A binder for this site on NADH-quinone oxidoreductase from Chloroflexota faced a problem of mixed chemistry. Greasy and aromatic side chains lay among hydroxyls and charges, and covering a polar group costs energy unless the binder replaces the water it displaces. All structures and binding effects described here were computed, not measured, so however reasonable they seem, they remain predictions.

The target sequence: MSLESEIEEKLREEFKEKILEVKIPGEHRIFVSVPSPQVKELVNYLRQNFGLTHITTISAIDIGDDIEVLYHFFCRGVTIRLRTLVPKTEPVIDTITPIILGAILYEREIQDLLGLKVKDHPDPRRLVLPEDWPEGVYPLRRDYQVGFKGG

The starting design, a 68-residue minibinder: DPYYRLHRLLEFYVVRAIDRGYDPEKIFEFKRKALKEILKFVFEGDYSKAKEVENKIKELYKEIFGEQ

This is the structural model for those sequences.
Amino acid sequence: MSLESEIEEKLREEFKEKILEVKIPGEHRIFVSVPSPQVKELVNYLRQNFGLTHITTISAIDIGDDIEVLYHFFCRGVTIRLRTLVPKTEPVIDTITPIILGAILYEREIQDLLGLKVKDHPDPRRLVLPEDWPEGVYPLRRDYQVGFKGG
Amino acid sequence: DPYYRLHRLLEFYVVRAIDRGYDPEKIFEFKRKALKEILKFVFEGDYSKAKEVENKIKELYKEIFGEQ
């Protein structure tokens, strides 16, 4: 049994109906989708049971009514993509930094650019936007117009 | 929406680099540099530069990862 198949089996056993989707698109890759309240628990489970410690990046993409958040992990030769949707009207996710400290800057980045609020983040300062950037204006949201900030 | 399209292009290259097993520190460097180019475009607000930014992202990818 491949490691990615073992991961799927164990995640479905532990999280049951909270697992919205699992895809194994090829060798050494697994894509998992869960509701946003389960992300922190799932990351902790992967750390405790599979030794997950490495995060490559976090992507956040405005897909209309929701922001799609993708956590890209690497664990024992397998790429794990964890997907969750967060409504744009209440765009809150839990920090995973107590489990994977390497997420700290990526979480600040998606706060700046997409307006996600990362609950309990240990250092929620702006990272990429200038200090005088207007509050509530998120340049990578679909409704942002180029040059809106004013010159 | 030129920002959405440039952001999607950036994420496409990030996923491609991950799938090819490239060095995570190089992936971080690429993402930071590419985001810097996108944000310069945001601050300038000149839609005519969208293709120029797209080309810079492609060139950064090739330079950092050594691809053609």

This design was the first template, meaning the best design so far, from which each mutant was made. Its first helix lay mainly along the target's strands, its second reached the target's helical residues and nearby loops, and its third touched a loop.

H7M+V42Y was predicted to bind far worse. In the template, binder His7 on helix 1 rested against target Ile61 and Leu140, while binder Val42 on helix 2 met target Tyr144. The mutant could not be placed reliably. Losing the histidine ring or adding a bulky tyrosine could each have spoiled the fit.

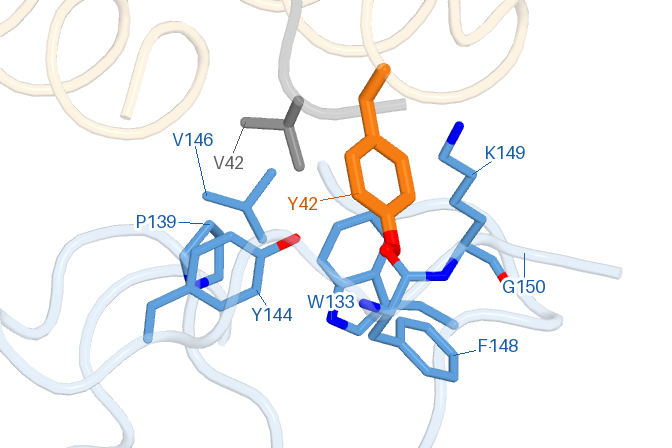
V42Y is shown with the old side chain in gray, the new one in orange, and target residues, including Trp133, Pro139 and Tyr144, in blue. Here and below, any dashes link polar atoms that lie close in one sampled model; the description keeps to bonds found in a majority of the models.

With D19E+F43Y, predicted affinity decreased. Binder Asp19 had formed a salt bridge with target Arg29, and binder Phe43 had lain against target Pro130 and Trp133. Both edits were conservative, adding a methylene and a hydroxyl respectively, yet no dependable complex emerged to show which mattered.

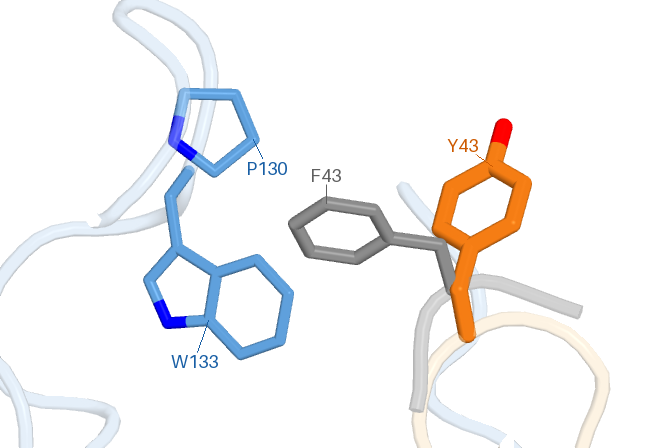
F43Y is shown beside target Pro130 and Trp133.

P2K+D19S brought a large predicted loss. Binder Pro2 had no lasting contact with the target, whereas serine at 19 removed the charge that paired with target Arg29. That made D19S the more obvious suspect, but the mutant's position was uncertain, and replacing proline might also have altered the start of helix 1.

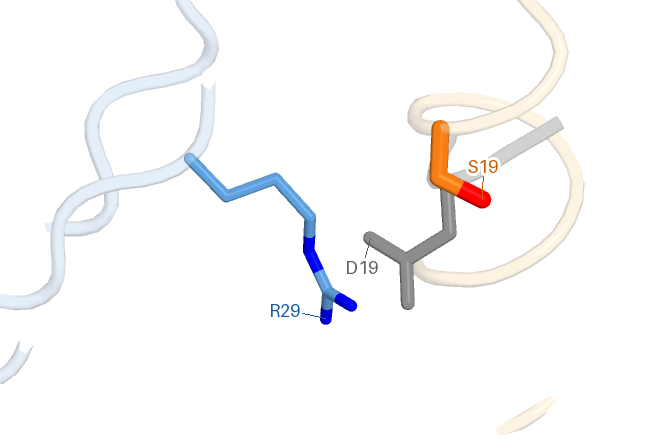
D19S is shown with target Arg29.

D19F+F43K was predicted to bind worse, and its placement was unresolved. It put a nonpolar ring where the binder had faced target Arg29, and a charge where it had covered target Pro130 and Trp133. Either exchange could have mismatched the local chemistry.

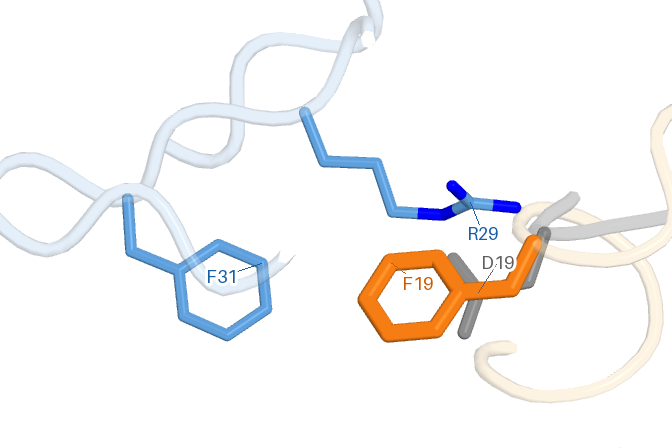
D19F is shown near target Arg29 and Phe31.

The single edit L39P sharply decreased predicted affinity. Binder Leu39 had nestled against target Leu113 and Val128 from within helix 2. Proline lacks the amide hydrogen that a helix needs, so it probably disturbed the helix as well as the packing, although no trustworthy bound structure was available to check this.

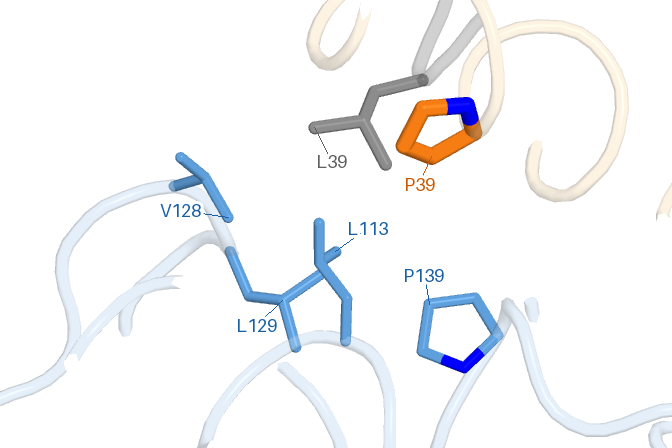
L39P is shown among target Leu113, Val128, Leu129 and Pro139.

For Y4F+E11Y, the predicted loss was large. Binder Tyr4 had hydrogen-bonded to the backbone of target Asp62, and binder Glu11 to target Ser59, with both touching target Ile61. Phenylalanine removed the hydroxyl at 4, while tyrosine replaced the carboxylate at 11 with a ring. The mutant found no clear placement, perhaps because these polar anchors had aligned helix 1.

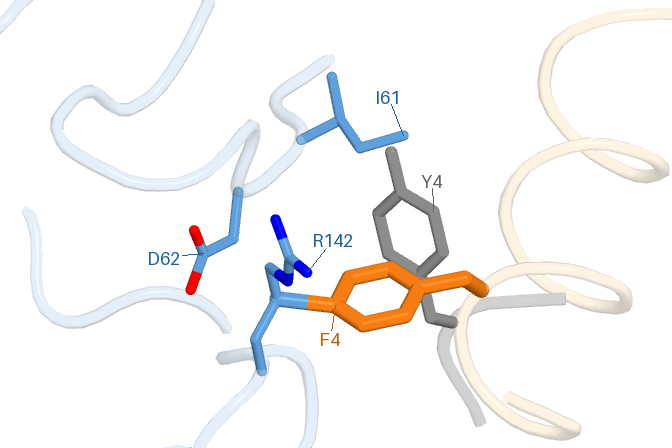
Y4F is shown with target Ile61, Asp62 and Arg142.

K31L alone was predicted to bind far worse. Binder Lys31, on helix 2, had hydrogen-bonded to target Thr57 and the backbone of Ile58, and paired with target Glu109. A leucine side chain can do none of this, which plausibly explained why no convincing complex formed.

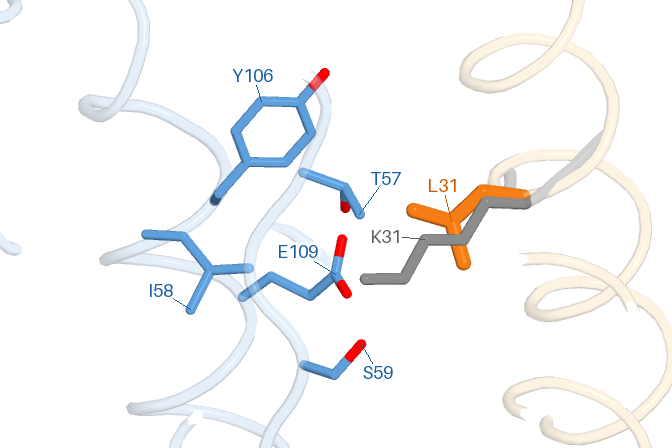
K31L is overlaid on the template's pose, with target Thr57, Ile58 and Glu109 among the residues drawn.

Predicted affinity also fell steeply with H7V+D19W. Valine, short and poorly suited to helices, replaced the ring beside target Ile61 and Leu140, and tryptophan replaced the acid facing target Arg29. Their effects could not be separated, and the binding geometry was left undefined.

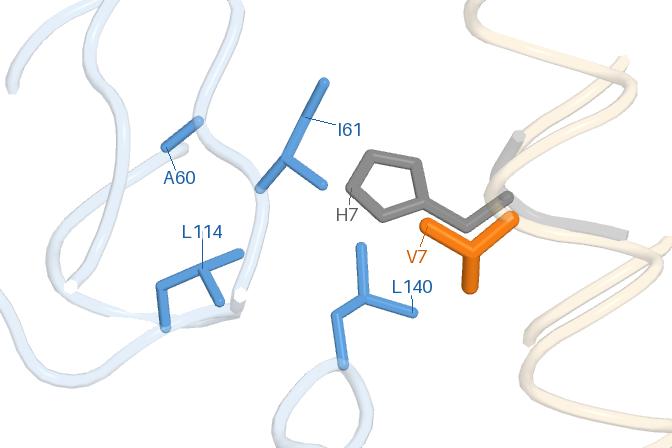
H7V is shown near target Ala60, Ile61, Leu114 and Leu140.

V42L gave a predicted loss. The longer binder side chain kept its contact with target Tyr144 and also reached target Pro139. This looked like improved packing, so the contacts did not explain the result.

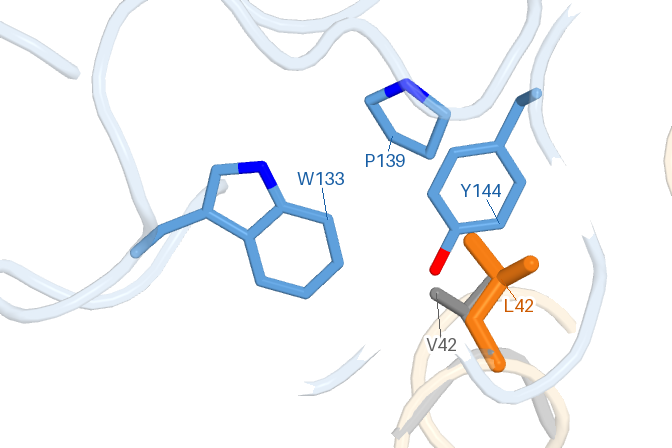
V42L is shown with target Trp133, Pro139 and Tyr144.

D1S was predicted to bind far better and became the template. At the binder's N-terminus, Asp1 had only grazed target Arg141, Arg142 and Tyr144. Ser1 still brushed the latter two, while binder Val42 lost its contact with target Tyr144. These changes did not account for so large a gain, though an effect on the start of helix 1 was conceivable.

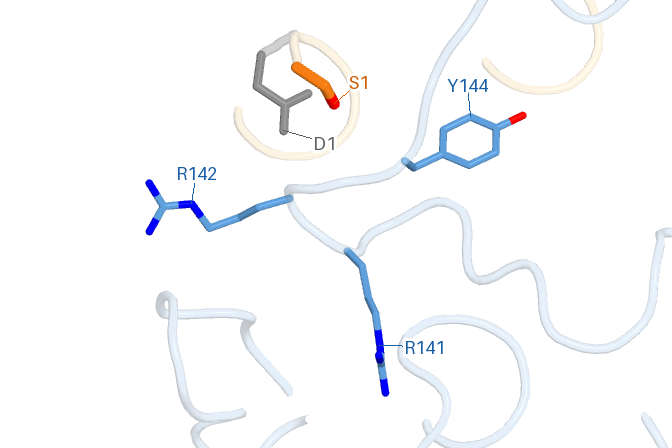
D1S is shown near target Arg141, Arg142 and Tyr144.

On this template, D19G caused a large predicted loss. The salt bridge to target Arg29 disappeared, leaving only a glancing contact. Glycine also loosens helices, so the cost may have come from the missing side chain, a less stable helix 1, or both.

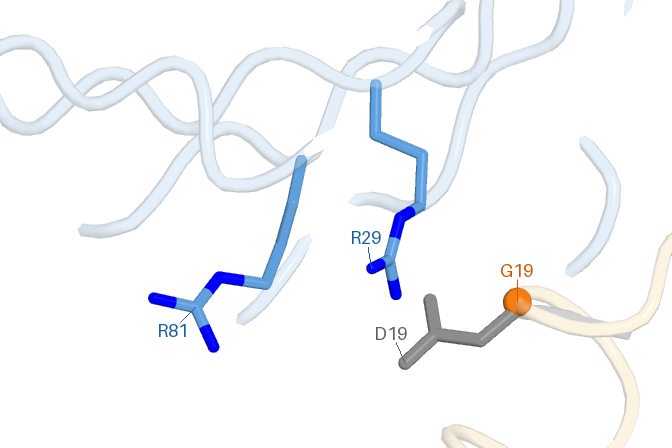
D19G is shown with target Arg29 and Arg81.

Predicted affinity increased with I18V+K31H, and both edits were carried forward. Binder Ile18 had touched target Thr56, His72 and Thr79; the smaller valine met target Phe31 instead. Binder His31 kept a hydrogen bond to target Thr57 and leaned against it, giving up lysine's bonds to Ile58 and Glu109. Elsewhere, binder Pro24 gained target Phe74, binder Tyr4 gained target Arg141, and binder Ile27 left target Thr56. Binder Asp19 traded its salt bridge for a backbone hydrogen bond to target Arg29, suggesting that the charge pair itself was dispensable. Neither edit could be credited alone.

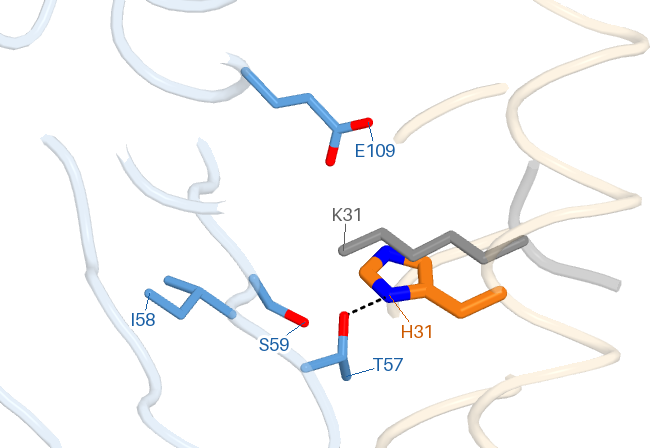
K31H is shown beside target Thr57, Ile58, Ser59 and Glu109.

V18W+D19W was predicted to bind much worse. Binder Val18 and Asp19 had sat against target Phe31 and Arg29, and the mutant had no well-defined place on the target. Adjacent tryptophans may have been too bulky for helix 1 to lie close to these strands.

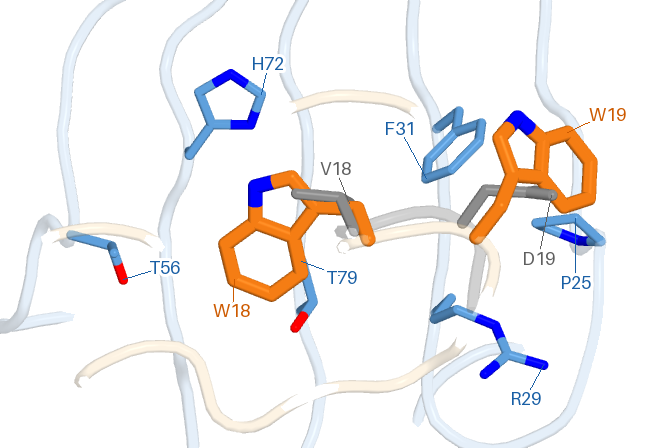
V18W+D19W is overlaid on the template's pose, near target residues including Arg29, Phe31 and His72.

V15D+V42L produced a predicted gain, and both edits entered the template. Binder Val15 had scarcely reached target Leu70 and Arg81, whereas Asp15 formed a salt bridge with that arginine. Binder Leu42 added target Tyr144 to the Trp133 and Pro139 contacts that valine made by then. Binder Arg8 and Val18 picked up target Ile61 and His72 respectively, while binder Leu39 lost target Val128. The earlier predicted loss with V42L pointed toward Asp15 as the source of the gain, but that comparison had used a different template.

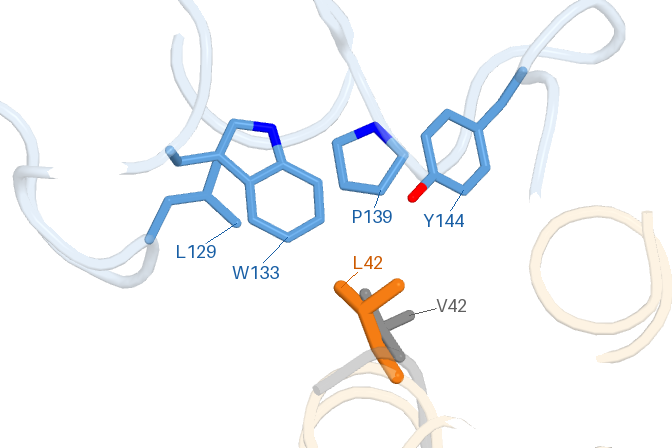
V42L is shown among target Leu129, Trp133, Pro139 and Tyr144.

With H31F, predicted affinity decreased greatly. Phenylalanine kept a ring but could not hydrogen-bond to target Thr57, and it made no persistent contact. The binder shifted: its Tyr4 lost target Asp62, its Ser1 took over target Tyr144 from its Tyr3, and its His7 met target Ser59. Together with K31L, this suggested that position 31 needed a hydrogen-bonding side chain.

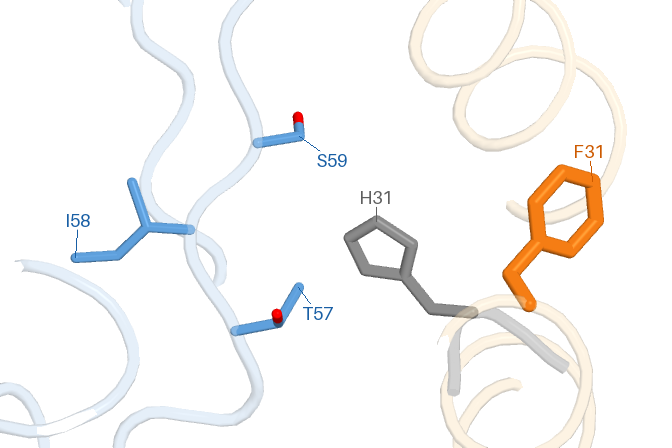
H31F is shown with target Thr57, Ile58 and Ser59.

Y3E+R8I left predicted affinity essentially unchanged, and the template was retained. Binder Glu3 kept tyrosine's contact with target Tyr144 but not Val146. Binder Ile8 only skimmed target Ile61 and Asp62, where arginine had rested on Ile61. Either these helix 1 contacts contributed little, or the edits offset each other.

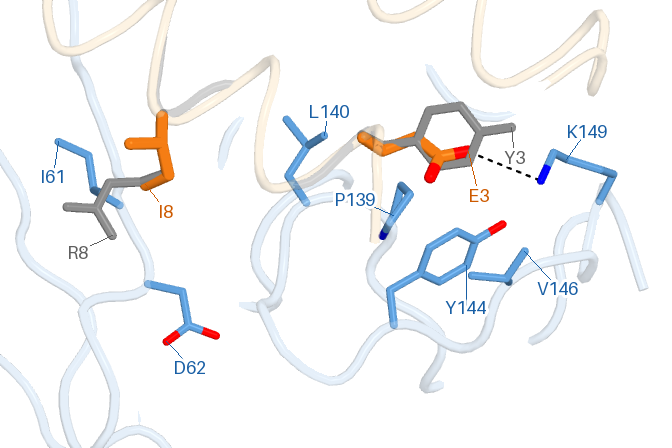
Y3E+R8I is shown with target residues including Ile61, Asp62, Tyr144 and Val146.

The best design overall carried D1S+V15D+I18V+K31H+V42L. It had a confidently modelled interface and was predicted to bind far better than the starting design.

Its sequence: SPYYRLHRLLEFYVDRAVDRGYDPEKIFEFHRKALKEILKFLFEGDYSKAKEVENKIKELYKEIFGEQ

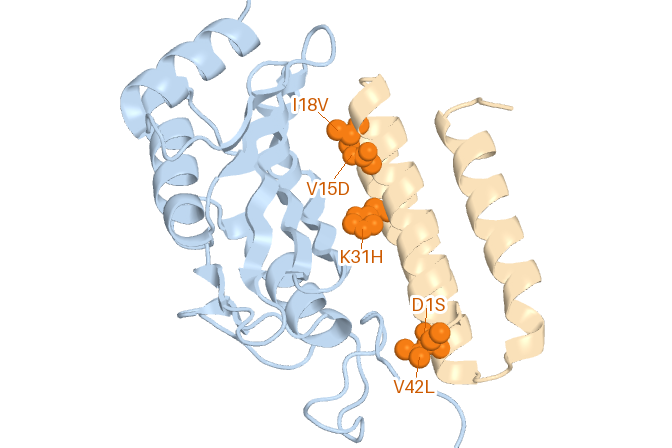
The final complex is shown with the target in pale blue, the binder in pale orange, and side chains that differ from the start as orange spheres.

The predictions favored a binder that met the target's strands with polar partners. The clearest case was binder position 31, where histidine or lysine hydrogen-bonded to target Thr57. On helix 1, the favored design set Tyr4 against the backbone of target Asp62, Glu11 against Ser59, Asp15 against Arg81 and Asp19 against Arg29, with a compact Val18 beside Phe31 and His72. Of these helix 1 positions, only 19 was edited alone. Serine was strongly preferred to aspartate at binder position 1, for unclear reasons.

On helix 2, the favored design answered hydrophobic surface in kind, with binder Leu35 and Leu39 on target Leu113, and binder Leu42 and Phe43 around target Trp133, although leucine at 42 was never shown to help by itself. The predictions argued against nonpolar side chains at binder position 31, proline at 39 and glycine at 19, and, less certainly because the edits came in pairs, against bulky aromatics at 18 and 19 or added polarity at 43.